The starting design is a 126-residue nanobody that sits with all three CDR loops against a bacterial toxin of the PemK/MazF family, from a type II toxin-antitoxin system.

Target sequence: MAFAGQIVLFRFPQTDLKRGKLRPALIIGKLPGSFDDWLICMITSQTHHHIAGFDNIITIDDADFPQSGLKNTSIIRIGRLAVVDASMLLGAIGEVNPNRLAKIKTNLAQWLSQ

Starting nanobody: QVQLVESGGGLVQPGGSLRLSCVASGFTDSEDYFIITGWFRQAPGKEREGLSRIDHSDSGNTSYSDSVKGRFTISRDNAKNTVYLQMNSLKPEDTAVYYCARLIIDLKTFEFETYWGQGTQVTVSS

Backbone model:
């Protein structure tokens, strides 16, 4: 059920914690091959982490904010990448619109090709 | 105060079926929370094993462990605040105490808390 453009919650390998904190992430895409592996990038509400001209900001006023599932203006940290197995994805809280995903992929691709 | 109560356990012959229920009380759902309910089991002398989970979004996304995939089905009924586990093709190795657990995540902070039920015994034996 996972797909690129979803905003998901993910967990690090399991301990049975009574309480804790999860991390939101954007799914960039599924890796090629037979494994169920996904490339994600981290999302934070800590606005001072924003790298202007690189990171993507989603604000309360943006048209896709309601469908994103986010509750605060957030930074999609496109350089904070991880590859995770699908079992580490706890669930999708929303998604970004296609134009935002395309811009994020373009920024990432341009950076990597330098 | 969130409370989870499991029911539907019992004795069943190999190849049989059971439906477990997990009824939640003491929490009112809202757009500010993301909720995941899961089923776990623990046999004597073994570690607790995660079996299945369902999120409480409109999509209702599910996940299954390899040990139960294709035999067990998780579902939920929002009107009854109930999550079910339909267990088919039961085997003696499915004998365990079955627990439901609910993960409640605050979407503003991403802090979570986990609540557990008391458990219900399932015994698969001739």
């Amino acid at each position: 059920m996972a797909f690129a453009g979803q905003i998901v919650l993910f967990r690090f390998p399991q301990t049975d914690l009574k309480r804790g904190k999860l991390r939101p992430a954007l799914i960039i895409g599924k890796l090629p091959g037979s494994f169920d592996d996904w490339l994600i990038c981290m999302i934070t509400s800590q606005t001072h982490h924003h790298i202007a001209g690189f990171d993507n900001i989603i604000t309360i006023d943006d048209a896709d904010f309601p469908q994103s599932g986010l509750k605060n203006t957030s930074i999609i940290r496109i350089g904070r990448l991880a590859v995770v197995d699908a079992s580490m994805l706890l669930g999708a809280i929303g998604e970004v619109n296609p134009n935002r995903l395309a811009k994020i992929k373009t920024n990432l691709a341009q950076w990597l090709s330098q | 105060q969130v409370q989870l109560v499991e029911s539907g356990g019992g004795l069943v012959q190999p190849g049989g079926s059971l439906r477990l229920s997990c009824v939640a009380s003491g929490f009112t759902d809202s757009e500010d929370y993301f909720i995941i309910t899961g089923w776990f089991r623990q046999a004597p002398g073994k570690e607790r094993e995660g079996l299945s989970r369902i999120d409480h979004s409109d999509s209702g996304n599910t996940s299954y462990s390899d040990s139960v995939k294709g035999r067990f089905t998780i579902s939920r009924d929002n009107a009854k605040n109930t999550v079910y586990l339909q267990m088919n093709s039961l085997k003696p190795e499915d004998t365990a105490v079955y627990y439901c657990a609910r993960l409640i995540i605050d979407l503003k902070t991403f802090e979570f808390e986990t609540y557990w039920g008391q458990g219900t015994q399932v015994t698969v034996s001739s």

All structures and outcomes here are computed predictions, not experimental measurements. Numbering is sequential along each chain rather than by an antibody scheme, and residues are the binder's unless assigned to the target.

CDR3 runs alongside target residues 17–22, with F110, F112 and T114 making backbone hydrogen bonds to target L22, G20 and K18. F34 of CDR1 joins I105, L107 and F110 over a hydrophobic patch around target L9 and I93, while I36 and the CDR2 residue R53 rest on target L90. Each mutant is built on and compared with the template, the best design so far.

The T114A mutant is predicted to bind more tightly than the starting design. Alanine gives up a hydrogen bond to the backbone of target L17 but stays paired with target K18. In CDR2, R53 and D55 gain bonds to the target backbone, though the local contacts do not explain why. T114A is carried forward.

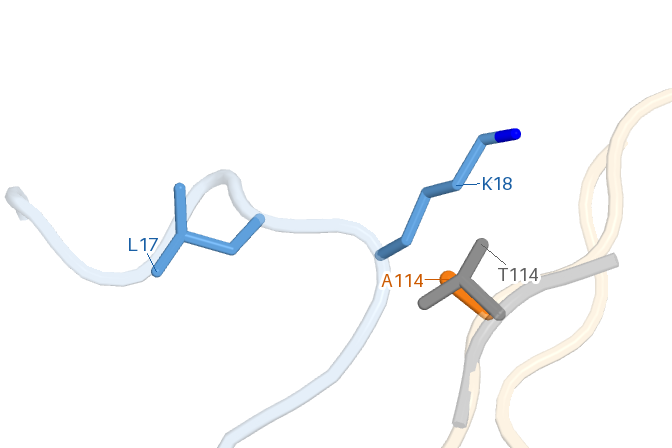
T114A is shown with target L17 and K18, the old side chain in gray, the new in orange and target residues in blue. Only one of the repeated predictions is pictured each time, with dashes for its possible hydrogen bonds; only those that persist from model to model count as bonds in the text.

The F34L/L107I mutant shows a large predicted loss of affinity. No reliable binding pose emerges. Both original residues touch target I93, so their shapes may matter as well as their hydrophobicity.

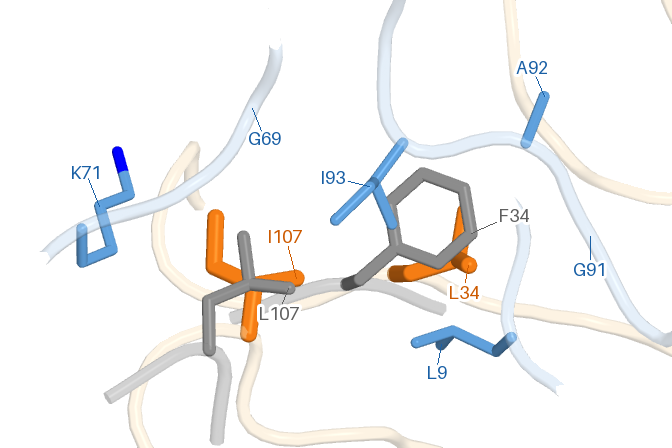
F34L and L107I are shown with target L9, K71, G91, A92 and I93.

N61L/F112Y improves predicted binding. L61 trades a hydrogen bond to the backbone of target M1 for packing against target M1, A2, L89 and G91, a nonpolar surface suited to leucine. Y112 keeps the ring's contacts and adds a hydrogen bond to the backbone of target D16. Either mutation could be responsible, and both enter the template.

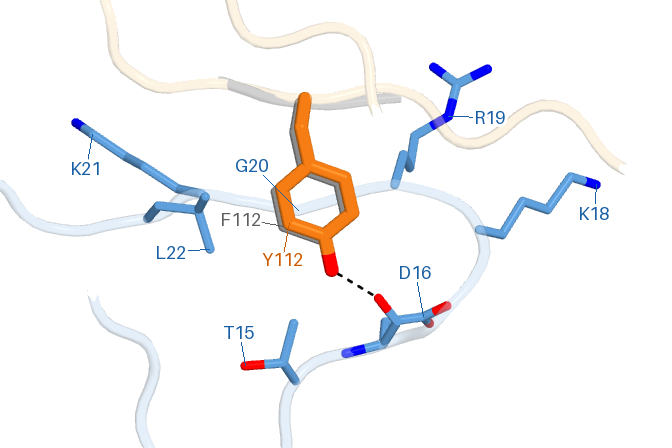
F112Y is shown with target D16 and K18 through L22.

Following D55F, predicted affinity decreases sharply. Phenylalanine still meets target G91, but its ring cannot replace the hydrogen bond to the backbone of target A92. R53 also loses its bonds to target S87 and L89, suggesting that the added bulk disturbs a polar network.

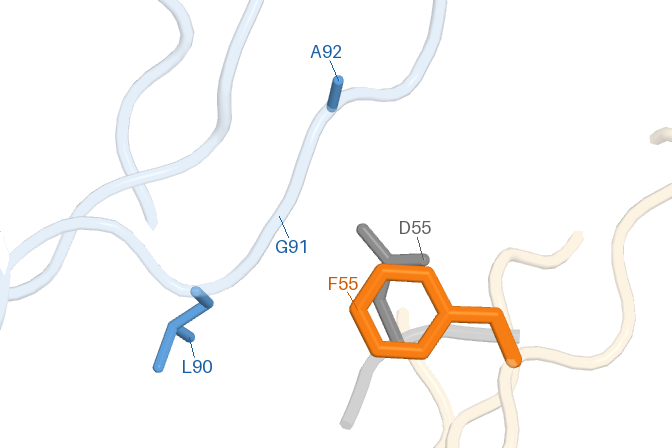
D55F is shown with target L90, G91 and A92.

With I36L and S57L introduced, modelled affinity falls. L36 retains contact with target L90, while L57 only grazes target A92 and I93, apparently burying little of its added surface. D55 no longer packs against target G91, and W116 loses target L17.

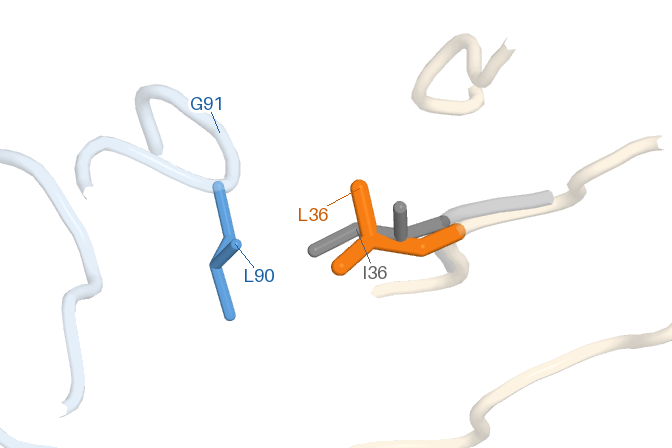
I36L is shown with target L90 and G91.

Under I36W/E113Q, the interface is expected to become much weaker. Neutral glutamine touches target R19 but forfeits the salt bridge. Tryptophan stays on target L90 yet may crowd CDR2, since L61 loses target A2 and L89.

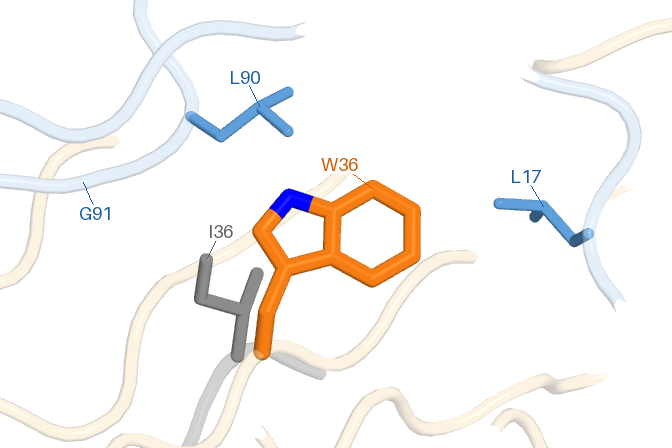
I36W is shown with target L17, L90 and G91.

The F34V/F110W mutant is predicted to bind far less tightly than the template. Where F34 spans target L9, G91, A92 and I93, valine reaches only the last of these. W110 adds target K21, L70 and I93, but neighboring K108 and E111 lose contacts, so wider coverage by one residue need not improve the whole loop.

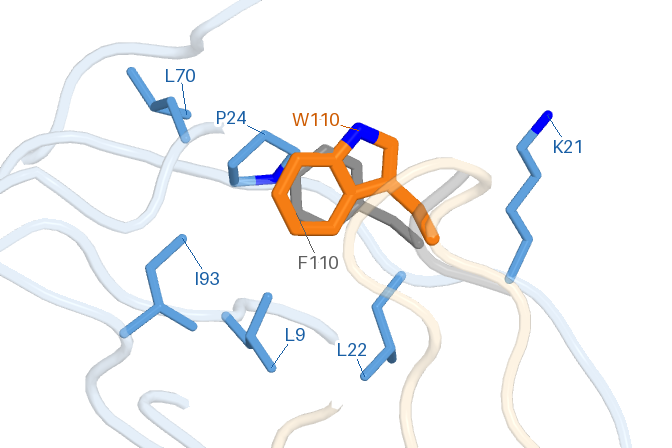
F110W is shown with target L9, K21, P24, L70 and I93.

F34L/Y112V brings a predicted loss of affinity. Leucine preserves most of the contacts of F34, but valine keeps only target L22 and loses the hydrogen bonds to target D16 and G20. The backbone bond from F110 to target L22 also disappears, suggesting that the ring at 112 helps hold CDR3 in register.

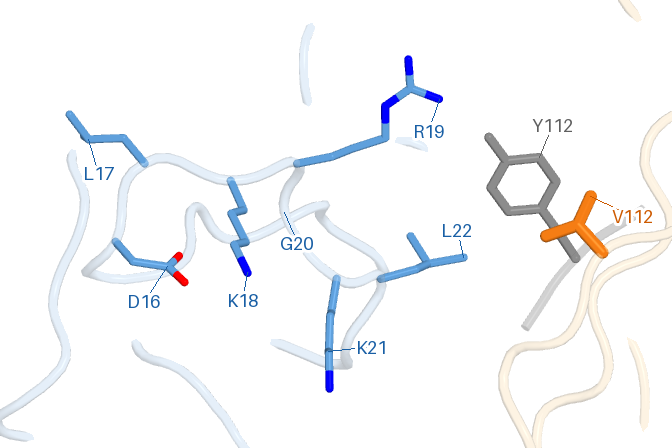
Y112V is shown with target D16 through L22.

F34S/A114L weakens predicted binding. L114 makes the same contacts with target K18 as alanine does, whereas the small, polar S34 scarcely reaches target L9 and I93. Uncovering this hydrophobic patch is the likelier cause, although the two mutations are not separated.

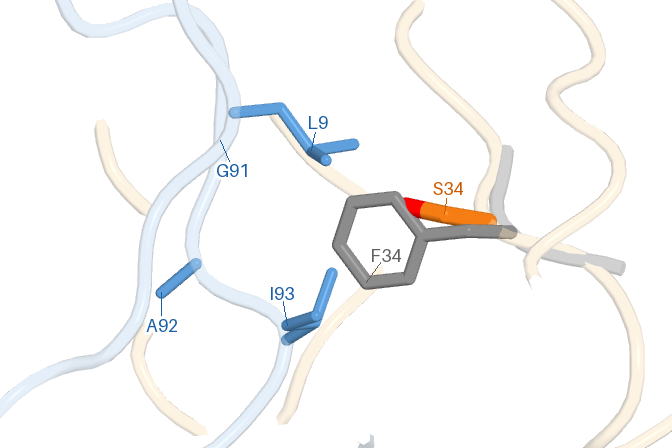
F34S is shown with target L9, G91, A92 and I93.

Following F110Y/E113D, predicted affinity is roughly maintained. Tyrosine preserves the packing against target L9 and P24, and the shorter aspartate still forms the salt bridge with target R19. The template is unchanged.

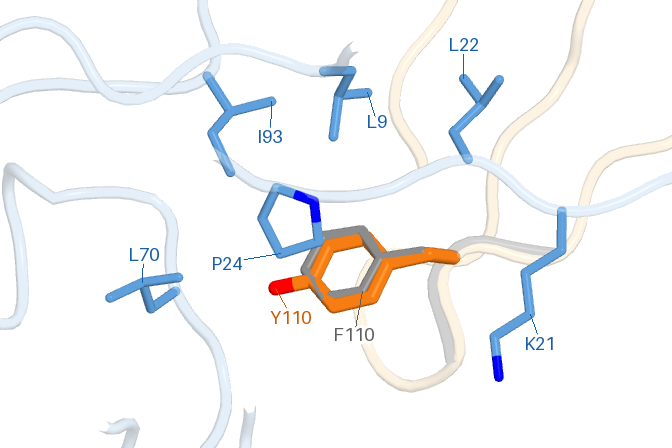
F110Y is shown with target L9, L22 and P24.

With F34N and R53E introduced, computed affinity falls steeply. The nanobody cannot be placed with confidence, so only the old contacts offer clues. Asparagine removes a ring from the hydrophobic patch, and glutamate cannot donate the hydrogen bonds that arginine makes to the backbone of target S87, L89 and L90.

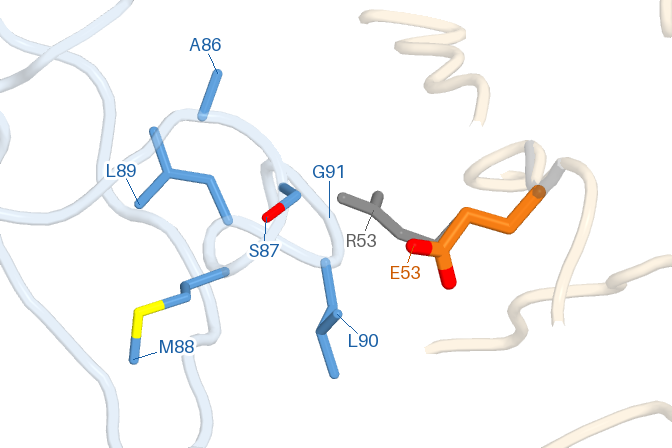
R53E is laid onto the template's pose beside target A86 through G91.

Under I105D/L107F, the interface is expected to weaken greatly, and the pose is again uncertain. Aspartate would bring a charge against target L9 and L22, where shedding its water should be costly. Phenylalanine may also fit poorly in leucine's place against target K71 and I93.

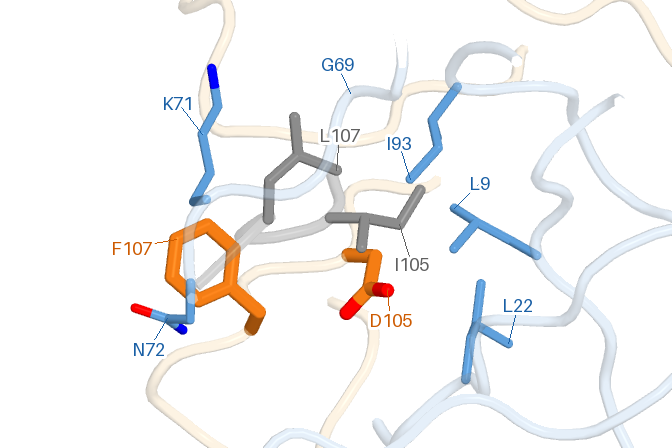
I105D and L107F are laid onto the template's pose beside target L9, L22, K71 and I93.

The T109D/F110Y mutant is predicted to bind about as well as the template. Despite its complementary charge, D109 only brushes target K21, as threonine does, and Y110 again preserves the ring's contacts. This pair is not adopted.

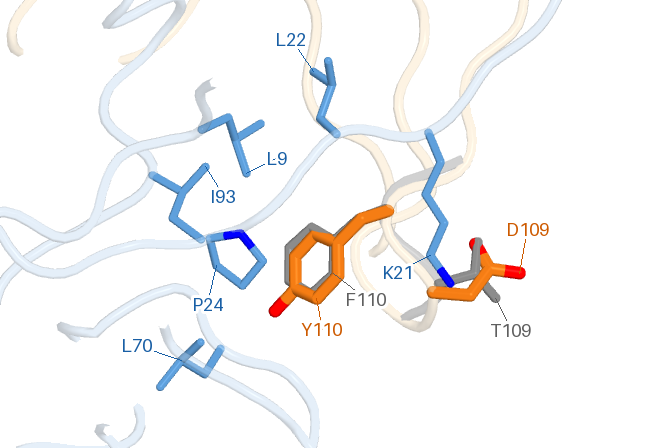
T109D and F110Y are shown with target L9, K21, L22 and P24.

D55T/L61G gives a large predicted loss of affinity. Threonine loses the hydrogen bond to the backbone of target A92, and glycine has no side chain to cover target M1, A2, L89 and G91. CDR2 thus gives up two footholds at once.

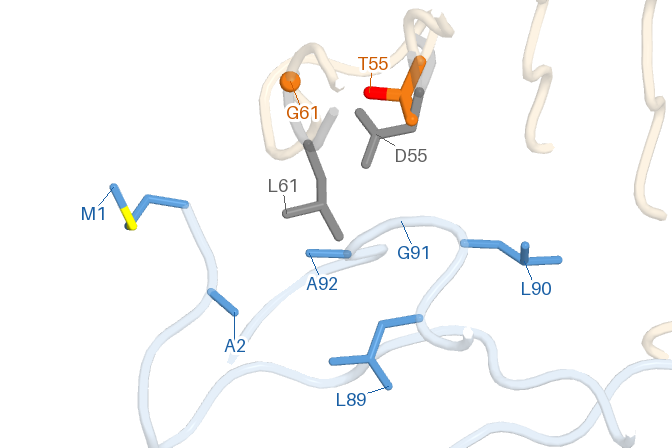
D55T and L61G are shown with target M1, A2 and L89 through A92.

L61F has little effect on predicted binding. The ring extends the packing to target L90 and A92, but R53 loses its bonds to the backbone of target L89 and L90, and F34 loses target G91. Gains and losses appear to cancel, and the template keeps leucine.

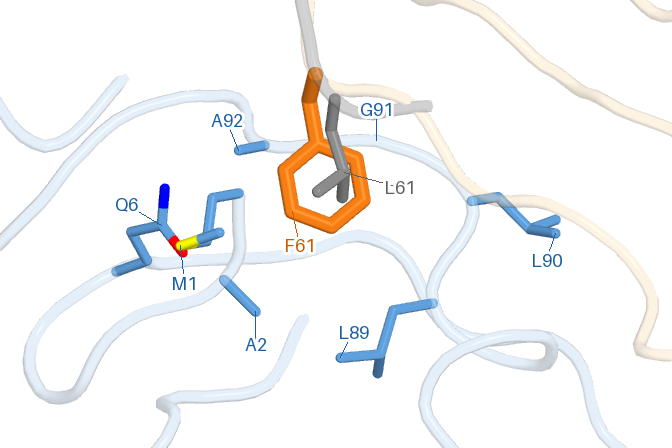
L61F is shown with target M1, A2, Q6 and L89 through A92.

Following S59F/F110Y, predicted affinity increases. S59 hardly meets the target, whereas F59 lies against target F3, A92, G94 and E95. Because Y110 keeps the old contacts and appears in two earlier neutral mutants, the surface newly buried by F59 is the probable source of the gain. Both mutations enter the template.

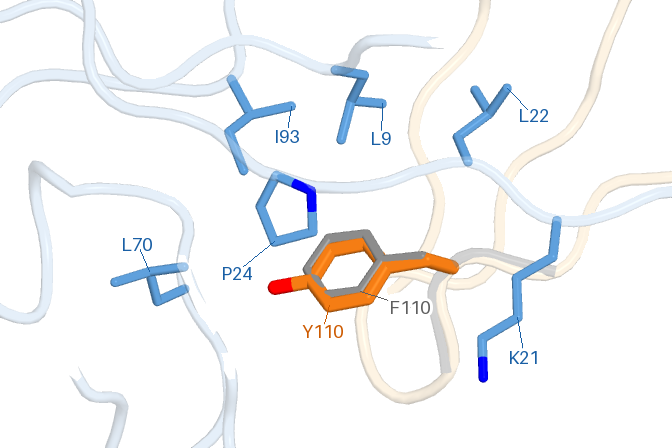
F110Y is shown with target L9, K21, L22, P24, L70 and I93.

With F34V and D55E introduced, modelled affinity drops sharply. Glutamate preserves aspartate's contacts with target G91 and A92, but valine is left just skimming target I93. S57 and K108 also lose hydrogen bonds. The missing ring at 34 is again the main suspect.

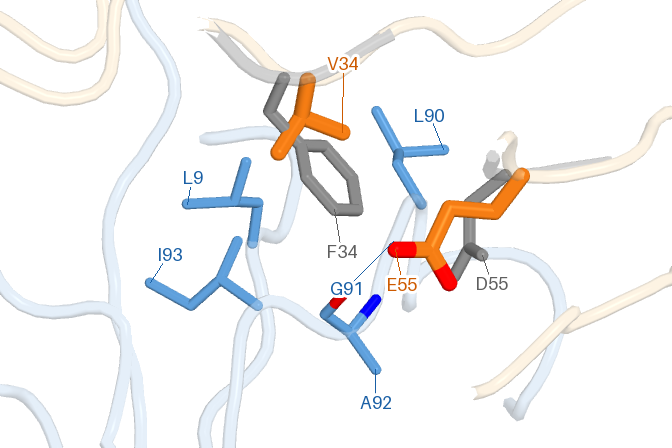
F34V and D55E are shown with target L9 and L90 through I93.

Under Y110I/Y112H, the interface is expected to become far weaker. Both new residues touch only target L22. The backbone pairing with target G20 and L22 is lost, as are the bonds from Y112 to target R11 and D16 and the salt bridge from E113 to target R19. The six-membered rings appear to seat this whole stretch of CDR3.

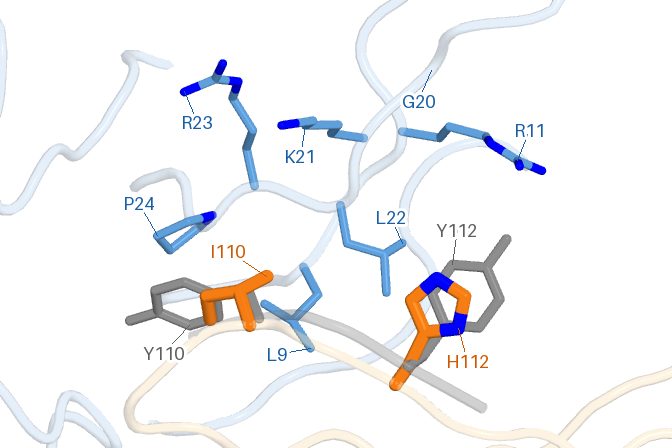
Y110I and Y112H are shown with target L9, R11 and G20 through P24.

The best design overall carries S59F, N61L, F110Y, F112Y and T114A. It is predicted to bind far better than the starting design, and its interface is modelled with confidence.

Final nanobody: QVQLVESGGGLVQPGGSLRLSCVASGFTDSEDYFIITGWFRQAPGKEREGLSRIDHSDFGLTSYSDSVKGRFTISRDNAKNTVYLQMNSLKPEDTAVYYCARLIIDLKTYEYEAYWGQGTQVTVSS

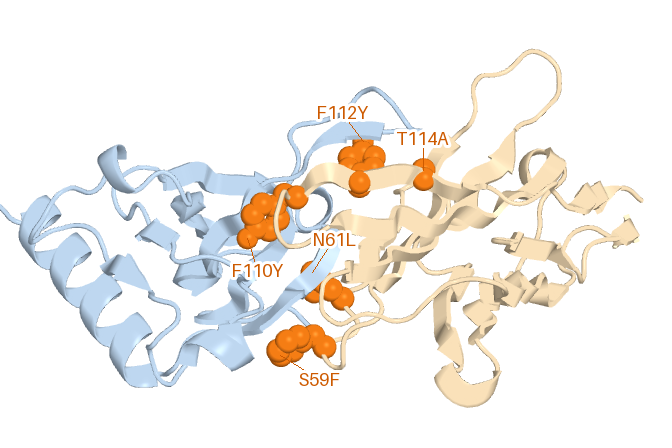
The final complex is shown with the target in pale blue, the binder in pale orange and the side chains changed from the start as orange spheres.

Against this target, the predictions favor a CDR3 whose backbone pairs with target K18, G20 and L22. It is best supported by phenylalanine or tyrosine at 110, tyrosine at 112, an acidic residue at 113 facing target R19, and alanine at 114. Over the hydrophobic surface of target L9, L90 and I93, they favor keeping F34, I36, I105 and L107, although these positions are tested only in double mutants. In CDR2, they favor R53 and D55 for hydrogen bonds to the target backbone, alongside phenylalanine at 59 and leucine or phenylalanine at 61 to cover the surface around the target's N terminus.

The predictions argue against shrinking the rings at 34, 110 and 112, placing charge on the hydrophobic patch, reversing the charge at 53, stripping the side chain from 61, or adding bulk at 36 and 55. Extra hydrophobic surface appears most useful where it reaches uncovered parts of the target and leaves the existing hydrogen bonds intact.